Q: The target is a bacterial DUF4143 domain-containing protein, with this sequence: MAESADISQPTAKEWLRILQGLGIIYLLQPFSNNELKRLTKTPKLYFCDTGLCAHLSRWLTHETLMNGAASGHYFENYVVIELLKNYAYARSRANLTYYRDANAKEIDIIVEENNRIHPLEVKKSANPDRREVKKYAFLDKISIERGGGGIICMCEEVVPIDAQDCFIPCNLI

The starting nanobody, numbered sequentially along its chain, is: EVQLVESGGGLVQAGESLRLSCAASGSTFIILEYGWYRQPPGKQREGVAAINVFDIPDYAESVKGRFAISKANAKNTVYLQMNSLRPEDTAVYYCKVYIGGRDYWGQGTQVTVSS

Computed backbone of the complex, before any changes:
Amino acid sequence: MAESADISQPTAKEWLRILQGLGIIYLLQPFSNNELKRLTKTPKLYFCDTGLCAHLSRWLTHETLMNGAASGHYFENYVVIELLKNYAYARSRANLTYYRDANAKEIDIIVEENNRIHPLEVKKSANPDRREVKKYAFLDKISIERGGGGIICMCEEVVPIDAQDCFIPCNLI
Amino acid sequence: EVQLVESGGGLVQAGESLRLSCAASGSTFIILEYGWYRQPPGKQREGVAAINVFDIPDYAESVKGRFAISKANAKNTVYLQMNSLRPEDTAVYYCKVYIGGRDYWGQGTQVTVSS
């Protein structure tokens, strides 16, 4: 009885595999680096179709009411999927990951390209806090060269924050 | 709304064991990760142990070999078996679950280890 029940229901990881195989979700892999301690091994889940993402998010919100997707989560999902499409169109060798460690420090997107890393935050705001880029400082401790980065946001033009980082309009990605 | 109910905290003597439990309810999403965090008196909260949807655990170096994380998927429950407890393990322990891109936190349970 108990063994049959376990066999008859897909596990959470089997559901993730099925949904990914159907092209419904994308699993953004965590940044991996042997010079940093206790990096997560848990992927971040995004919906591949932004229209489907909005529909499914409202459906899931309806089911739970309190877990409603904030507009920021929809915006982040849009940005991640658009970046993936753009790299696929360009046939780039860039690798997209996200950063998270055991102390819950998180960077939304790490682009790994040409032995450089490019940290990016995603904010649904026209004027996000420029101090957000200060959290990238720990990336200077590893041997991989730090490239340009910044905050993808709802600004209308590229605006420098400092020598390395910019506000980046989401429509230019 | 996701609700987390933590239990199992208390006062014990050094060398003894405790088992913490955290049950998540109200979720219709796949739980991607369970975690245990602790905040020692006067210090910042730190990650103690985690286990993800692929059954991959992670432990702080200070607890490896003494603490064991496990989960019961059918009950949406995570456990922390804490053996060989030391006074420096004294902290408020928090359960965390990662669902749909968001973290949900428990209210915390006090663990006090006397010498």
């Amino acid at each position: 009885m108990a063994e049959s029940a376990d066999i008859s229901q897909p596990t959470a990881k089997e559901w993730l595999r099925i949904l990914q195989g159907l092209g419904i979700i994308y699993l953004l892999q965590p940044f991996s680096n042997n010079e940093l301690k206790r990096l997560t091994k848990t992927p971040k889940l995004y919906f591949c179709d932004t229209g489907l993402c909005a529909h499914l998010s409202r459906w899931l919100t309806h089911e739970t009411l309190m877990n409603g997707a904030a507009s920021g989560h929809y915006f982040e999902n849009y940005v991640v999927i658009e970046l993936l499409k753009n790299y696929a169109y360009a046939r780039s060798r860039a690798n997209l990951t996200y950063y998270r460690d055991a102390n819950a420090k998180e960077i939304d997107i790490i682009v790994e390209e040409n032995n450089r890393i490019h940290p990016l935050e995603v904010k649904k705001s026209a004027n996000p806090d420029r101090r957000e880029v200060k959290k990238y400082a720990f990336l200077d401790k590893i041997s991989i060269e730090r490239g340009g980065g910044g905050i993808i946001c709802m600004c209308e033009e590229v605006v420098p924050i400092d020598a390395q980082d910019c506000f980046i309009p989401c429509n230019l990605i | 709304e996701v609700q987390l109910v933590e239990s199992g905290g208390g006062l014990v003597q050094a060398g003894e064991s405790l088992r913490l439990s955290c049950a998540a309810s109200g979720s219709t999403f796949i739980i991607l990760e369970y975690g245990w965090y602790r905040q020692p008196p006067g210090k910042q909260r730190e990650g103690v142990a985690a286990i993800n949807v692929f059954d991959i655990p992670d432990y702080a170096e200070s607890v490896k070999g003494r603490f064991a994380i496990s989960k019961a998927n059918a009950k949406n429950t995570v456990y922390l078996q804490m053996n060989s407890l030391r006074p420096e393990d004294t902290a408020v322990y928090y359960c965390k679950v990662y669902i749909g891109g968001r973290d949900y936190w428990g209210q915390g349970t006090q663990v006090t280890v006397s010498s």

All structures and binding effects here are predicted by computation rather than measured in a laboratory.

What does Asp103→Glu do in the binder's CDR3, where the aspartate forms a salt bridge with the target's Arg100?

A: The mutant is inferior by the score to its parent, the starting design. No reliable binding pose emerges. Glutamate keeps the charge but is one carbon longer, so the bridge may depend on aspartate's shorter reach.

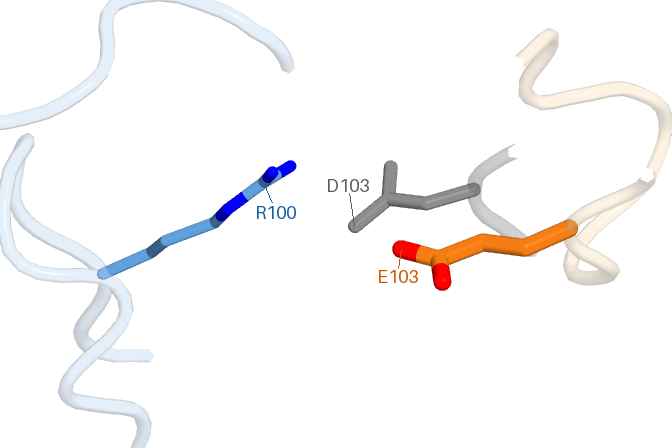
Asp103→Glu near the target's Arg100, with the old side chain gray, the new one orange and target residues blue. In every panel, a dashed line is a polar contact in that particular model; some don't hold up in repeat predictions, and the text doesn't count them.

Q: In CDR2, the binder's Asp58 makes a salt bridge with the target's Arg38. What about Asp58→Asn?

A: By the score it is inferior, and the complex cannot be modelled with confidence. Asparagine has much the same shape but is neutral, which suggests that the charge matters opposite this arginine.

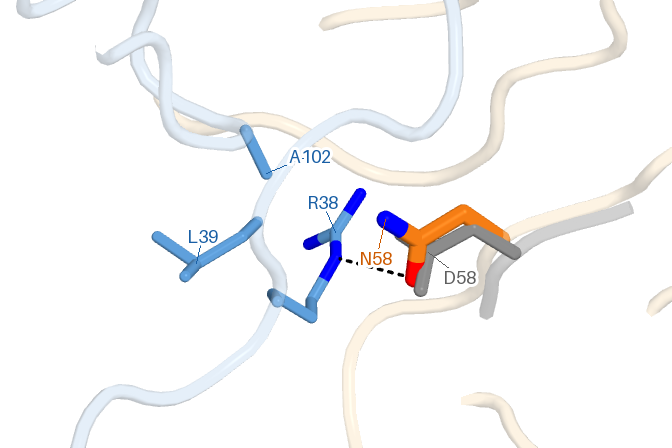
Asp58→Asn beside the target's Arg38, Leu39 and Ala102.

Q: How do Gly101→Asn and Tyr104→Asn fare together in CDR3? The glycine grazes the target's His73, and the tyrosine grazes its Asn67.

A: This mutant is superior by the score and becomes the parent. Asn101 rests against the target's Lys44 and His73 and hydrogen-bonds to the backbone of its Leu45, while Asn104 makes no lasting contact. The added contacts may help, but neither substitution can be credited separately.

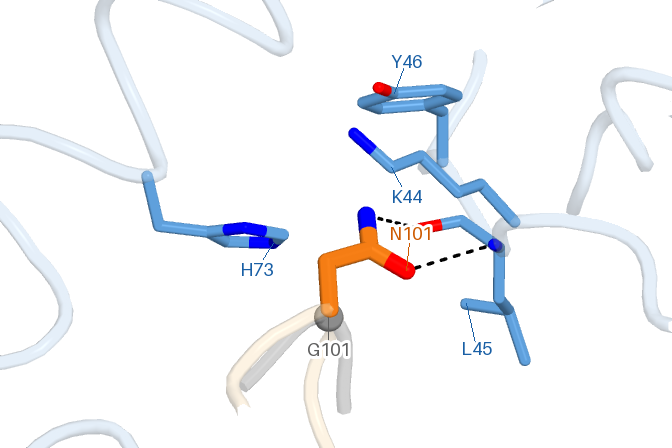
Gly101→Asn among the target's Lys44, Leu45, Tyr46 and His73.

Q: The binder's Val53, in CDR2, sits against Ala12, Lys13 and Leu16 of a target helix. What happens with Val53→Gly?

A: The result is far inferior by the score, with no dependable pose. Removing the side chain probably leaves a nonpolar gap against the helix and makes the loop more flexible.

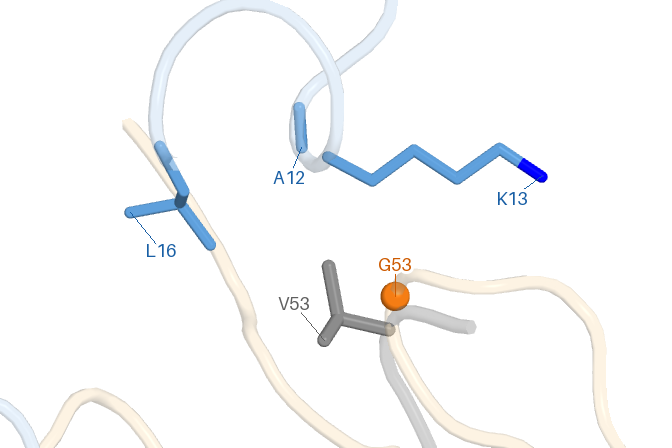
Val53→Gly facing the target's Ala12, Lys13 and Leu16.

Q: And Tyr98→Phe in the binder's CDR3, where the ring lies against the target's Thr42 and Arg100?

A: It is superior by the score, so the parent now carries Phe98, Asn101 and Asn104. The ring keeps both contacts and adds the target's Lys44. Without a hydroxyl to accommodate, it may settle more comfortably against the carbon portions of these side chains.

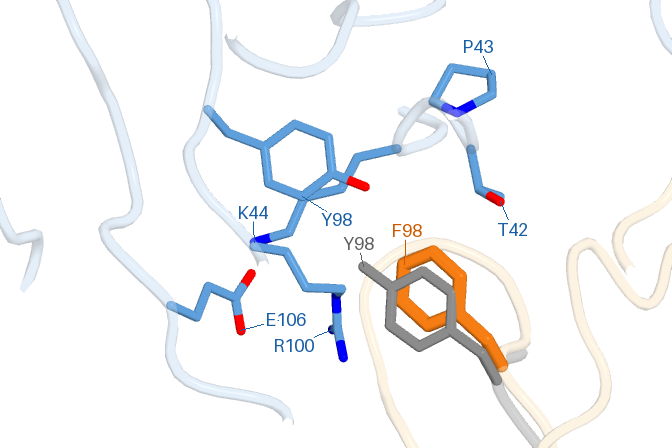
The binder's Tyr98→Phe, with the target's Thr42, Lys44 and Arg100 among the residues drawn.

Q: What comes of pairing Phe54→Leu with Asp58→Asn in CDR2? Phe54 touches the target's Lys13, Leu16 and Pro43, and Asp58 has its bridge to Arg38.

A: The pair is inferior by the score. Leu54 retains only Lys13, and Asn58 offers Arg38 a hydrogen bond in place of the bridge. The binder's Tyr37 and Asn101 gain contacts with the target's Ala104 and Glu76, respectively. However, the binder's Glu33 stops packing against Thr42, and its Gly47 loses a backbone hydrogen bond to Arg38. Either substitution could be responsible.

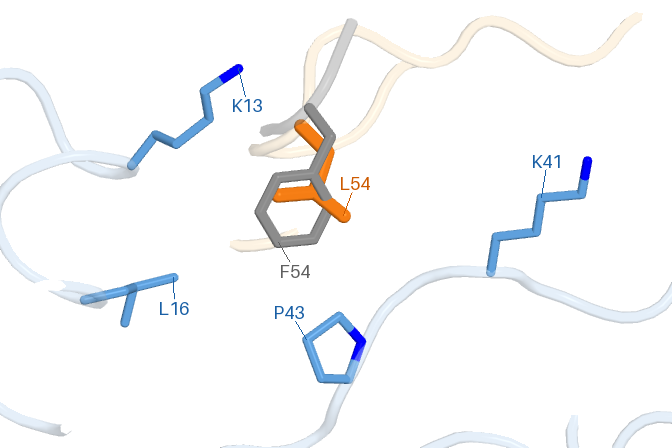
Phe54→Leu beside the target's Lys13, Leu16, Lys41 and Pro43.

Q: Suppose Phe54→Leu comes with Arg102→Asp, which replaces a CDR3 arginine lying against the target's His73?

A: That mutant is also inferior by the score. Asp102 stays against His73 and hydrogen-bonds to it, while Leu54 again holds only Lys13. The lost ring contacts may outweigh the new bond, though the charge reversal could have its own cost.

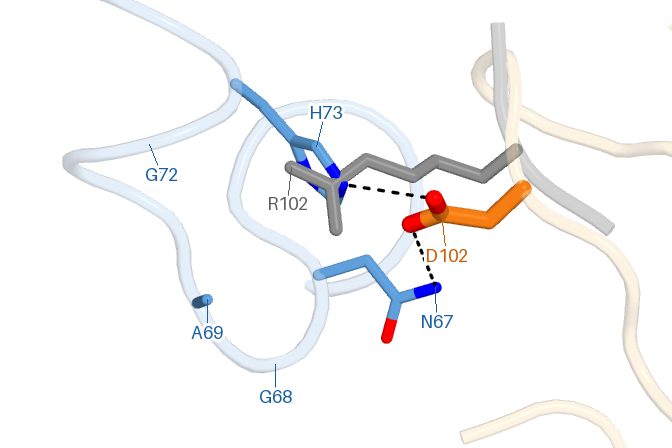
Arg102→Asp near the target's Asn67, Gly68, Ala69, Gly72 and His73.

Q: What does Phe54→Leu do alone, at the spot between the target's Lys13, Leu16 and Pro43?

A: Alone, it is inferior to the parent by the score. Leucine merely brushes the target's Lys13 and Lys41. Being hydrophobic is apparently not enough, and a broad ring seems better able to span the helix and the loop holding Pro43. This substitution could account for both preceding outcomes.

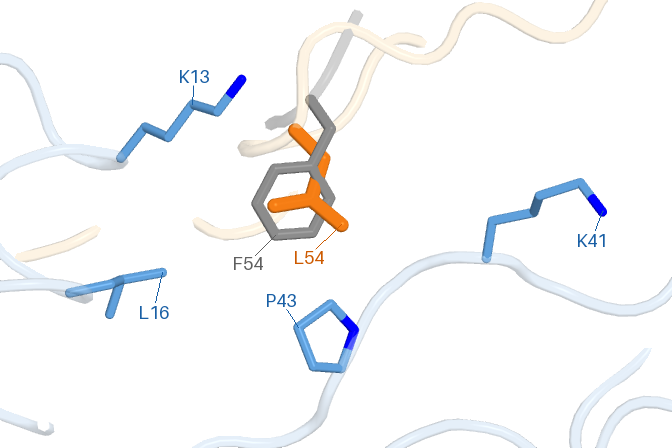
Phe54→Leu with the target's Lys13, Leu16, Lys41 and Pro43.

Q: How about Val53→Tyr, replacing the valine that meets the target's Ala12, Lys13 and Leu16?

A: By the score, the tyrosine is inferior. It keeps those contacts and reaches the target's Thr42 and Pro43, but the binder's Phe54 loses Pro43 and its Ile56 loses Lys41. The large ring appears to make its gains by crowding its neighbors.

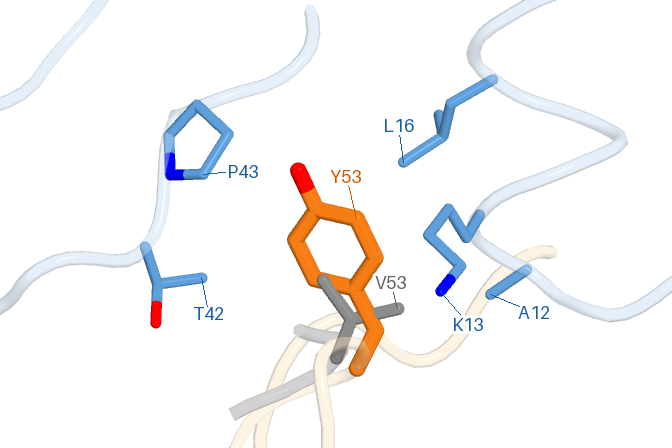
Val53→Tyr among the target's Ala12, Lys13, Leu16, Thr42 and Pro43.

Q: In the current parent, Asn101 leans on the target's Lys44. What is the effect of Asn101→Pro?

A: The two are about level by the score, and the parent stays. Proline lies against the target's His73 instead, and the binder's Tyr37 picks up the target's Ala104. This looks like an even trade, suggesting that asparagine's amide is not essential.

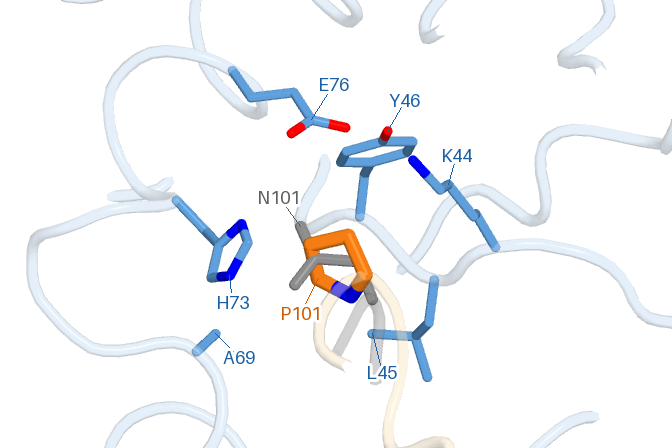
Asn101→Pro, with the target's Lys44 and His73 among the residues drawn.

Q: The binder's Ile99, in CDR3, has no consistent contact with the target. What does Ile99→Tyr do?

A: It leaves the score essentially unchanged and is not carried forward. The tyrosine just skims the target's Thr61 and Thr64, while the binder's Phe98 loses Thr42. Such glancing contact probably buries too little surface to help.

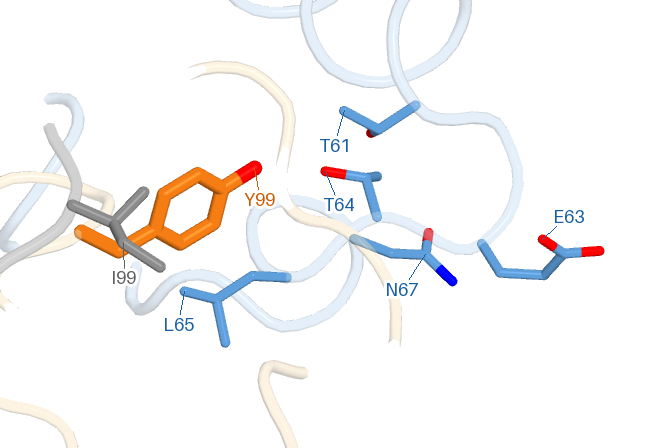
Ile99→Tyr near the target's Thr61, Glu63, Thr64, Leu65 and Asn67.

Q: What if Phe54→Leu is combined with Gly100→Asn? The ring touches the target's Lys13, Leu16 and Pro43, while the CDR3 glycine has no stable contact.

A: The combination is inferior by the score. Leu54 keeps only Lys13, and Asn100 lightly touches the target's Leu60 and His73. The binder's Phe29 gains the target's Phe47, but its Glu33 no longer packs against Thr42. Leu54 is unfavorable by itself, so the asparagine need not be at fault.

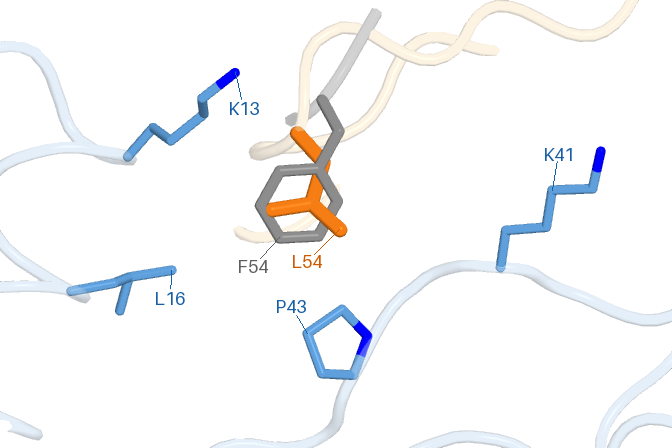
Phe54→Leu shown against the target's Lys13, Leu16, Lys41 and Pro43.

Q: And Gly100→Asn together with Ile56→Gly, where the CDR2 isoleucine rests on the target's Lys41?

A: This one is inferior by the score, and the binder shifts position. Gly56 makes no lasting contact, and Asn100 only brushes the target's Thr64 and His73. The binder's Phe54 gains a backbone hydrogen bond with Lys13 and a contact with the target's Leu27, while Gly47 loses its bond to Arg38. Ile56 may help seat CDR2, although the two substitutions cannot be disentangled.

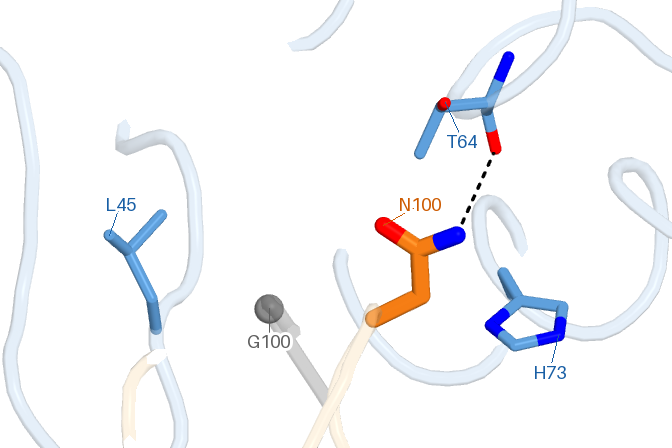
Gly100→Asn near the target's Leu45, Thr64 and His73.

Q: In CDR1, the binder's Glu33 hydrogen-bonds to the target's Thr40 and Thr42 and also packs against Thr42. How does Glu33→Ser fare?

A: Serine is far inferior by the score, and no trustworthy pose is found. It can form hydrogen bonds, but is probably too short to reach both threonines as glutamate's carboxylate does.

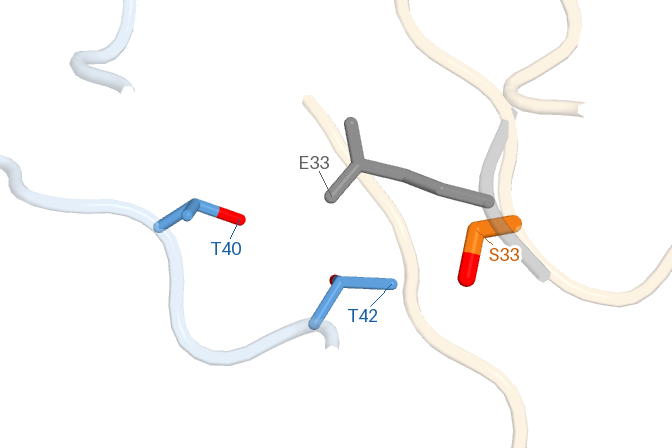
Glu33→Ser overlaid on the parent's pose, with the target's Thr40 and Thr42.

Q: What about Asp58→Trp with Asn101→Ser, replacing the residues that bridge to the target's Arg38 and touch its Lys44?

A: By the score this mutant is far inferior, and its pose moves. Trp58 lies against the target's Arg38 and Ala102, and Ser101 against its Lys44 and Tyr46. The binder's Gly47 loses its bond to Arg38, and Ile56 loses Lys41. Trading the salt bridge for a bulky neutral ring is a plausible cause, in keeping with Asp58→Asn, but serine may contribute.

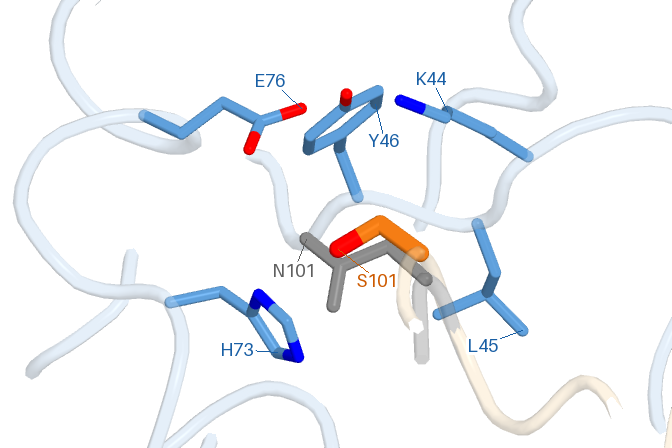
Asn101→Ser beside the target's Lys44, Leu45, Tyr46, His73 and Glu76.

Q: The binder's Leu32, in CDR1, contacts the target's Leu16, and its Phe98 contacts Thr42, Lys44 and Arg100. What follows from Leu32→Pro plus Phe98→Ile?

A: Together they are far inferior by the score, leaving no credible pose. Proline may distort CDR1, and isoleucine lacks the flat face of a ring. Either or both could explain the result.

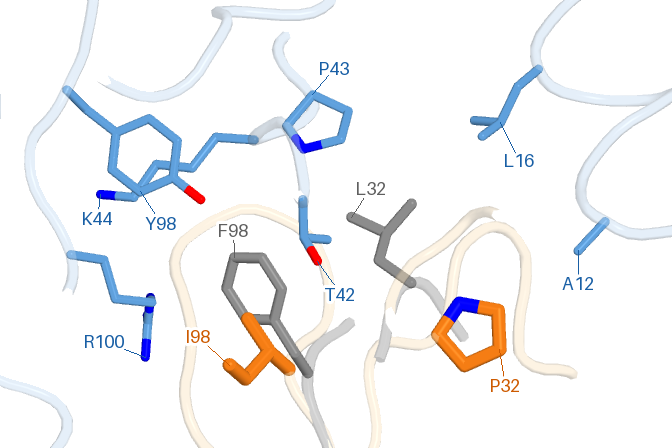
Phe98→Ile and Leu32→Pro overlaid on the parent's pose, with target residues including Leu16, Thr42, Lys44 and Arg100.

Q: How does Val53→Met do against the target's Ala12, Lys13 and Leu16, which the valine touches?

A: Methionine is inferior by the score. It touches the same residues, so the contacts do not explain the difference. Taken with glycine and tyrosine, it suggests that a compact, branched side chain fits best.

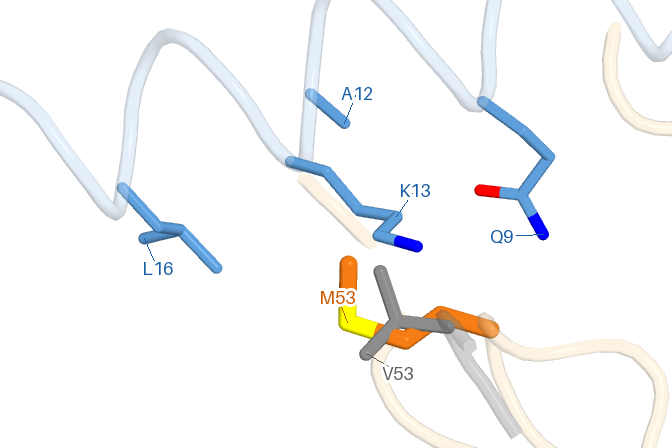
Val53→Met facing the target's Gln9, Ala12, Lys13 and Leu16.

Q: Which design is best overall?

A: It is the parent carrying Tyr98→Phe, Gly101→Asn and Tyr104→Asn. It is far superior to the start by the score, with a moderately confident predicted interface. Its sequence is: EVQLVESGGGLVQAGESLRLSCAASGSTFIILEYGWYRQPPGKQREGVAAINVFDIPDYAESVKGRFAISKANAKNTVYLQMNSLRPEDTAVYYCKVFIGNRDNWGQGTQVTVSS

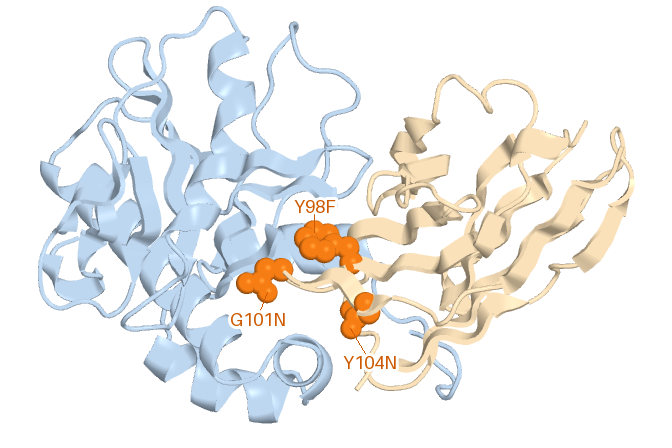
The whole final complex, with the target pale blue, the binder pale orange and the side chains that differ from the start as orange spheres.

Q: What does this target want from a binder?

A: The predictions favor nonpolar side chains fitted closely to the target helix running through Ala12 to Leu16. That means a compact valine at binder position 53 and an aromatic ring at 54 that also reaches Pro43. The binder's Phe29, Ile30 and Leu32 add packing around the target's Trp15 and Leu16.

Along the target's stretch from Arg38 to Lys44, they favor the binder's Asp58 opposite Arg38, Glu33 reaching Thr40 and Thr42, and Phe98, with no hydroxyl, against Thr42 and Lys44. The binder's Asn52 and Ile56 also contact this stretch, and its short, acidic Asp103 pairs with the target's Arg100. Binder positions 99 and 101 appear more tolerant.

The changes to avoid, by these predictions, are removing or enlarging the side chain at 53, replacing the ring at 54 with leucine, shortening Glu33, neutralizing Asp58 and lengthening Asp103. Extra contacts are no guarantee of better predicted binding, especially when they displace existing ones.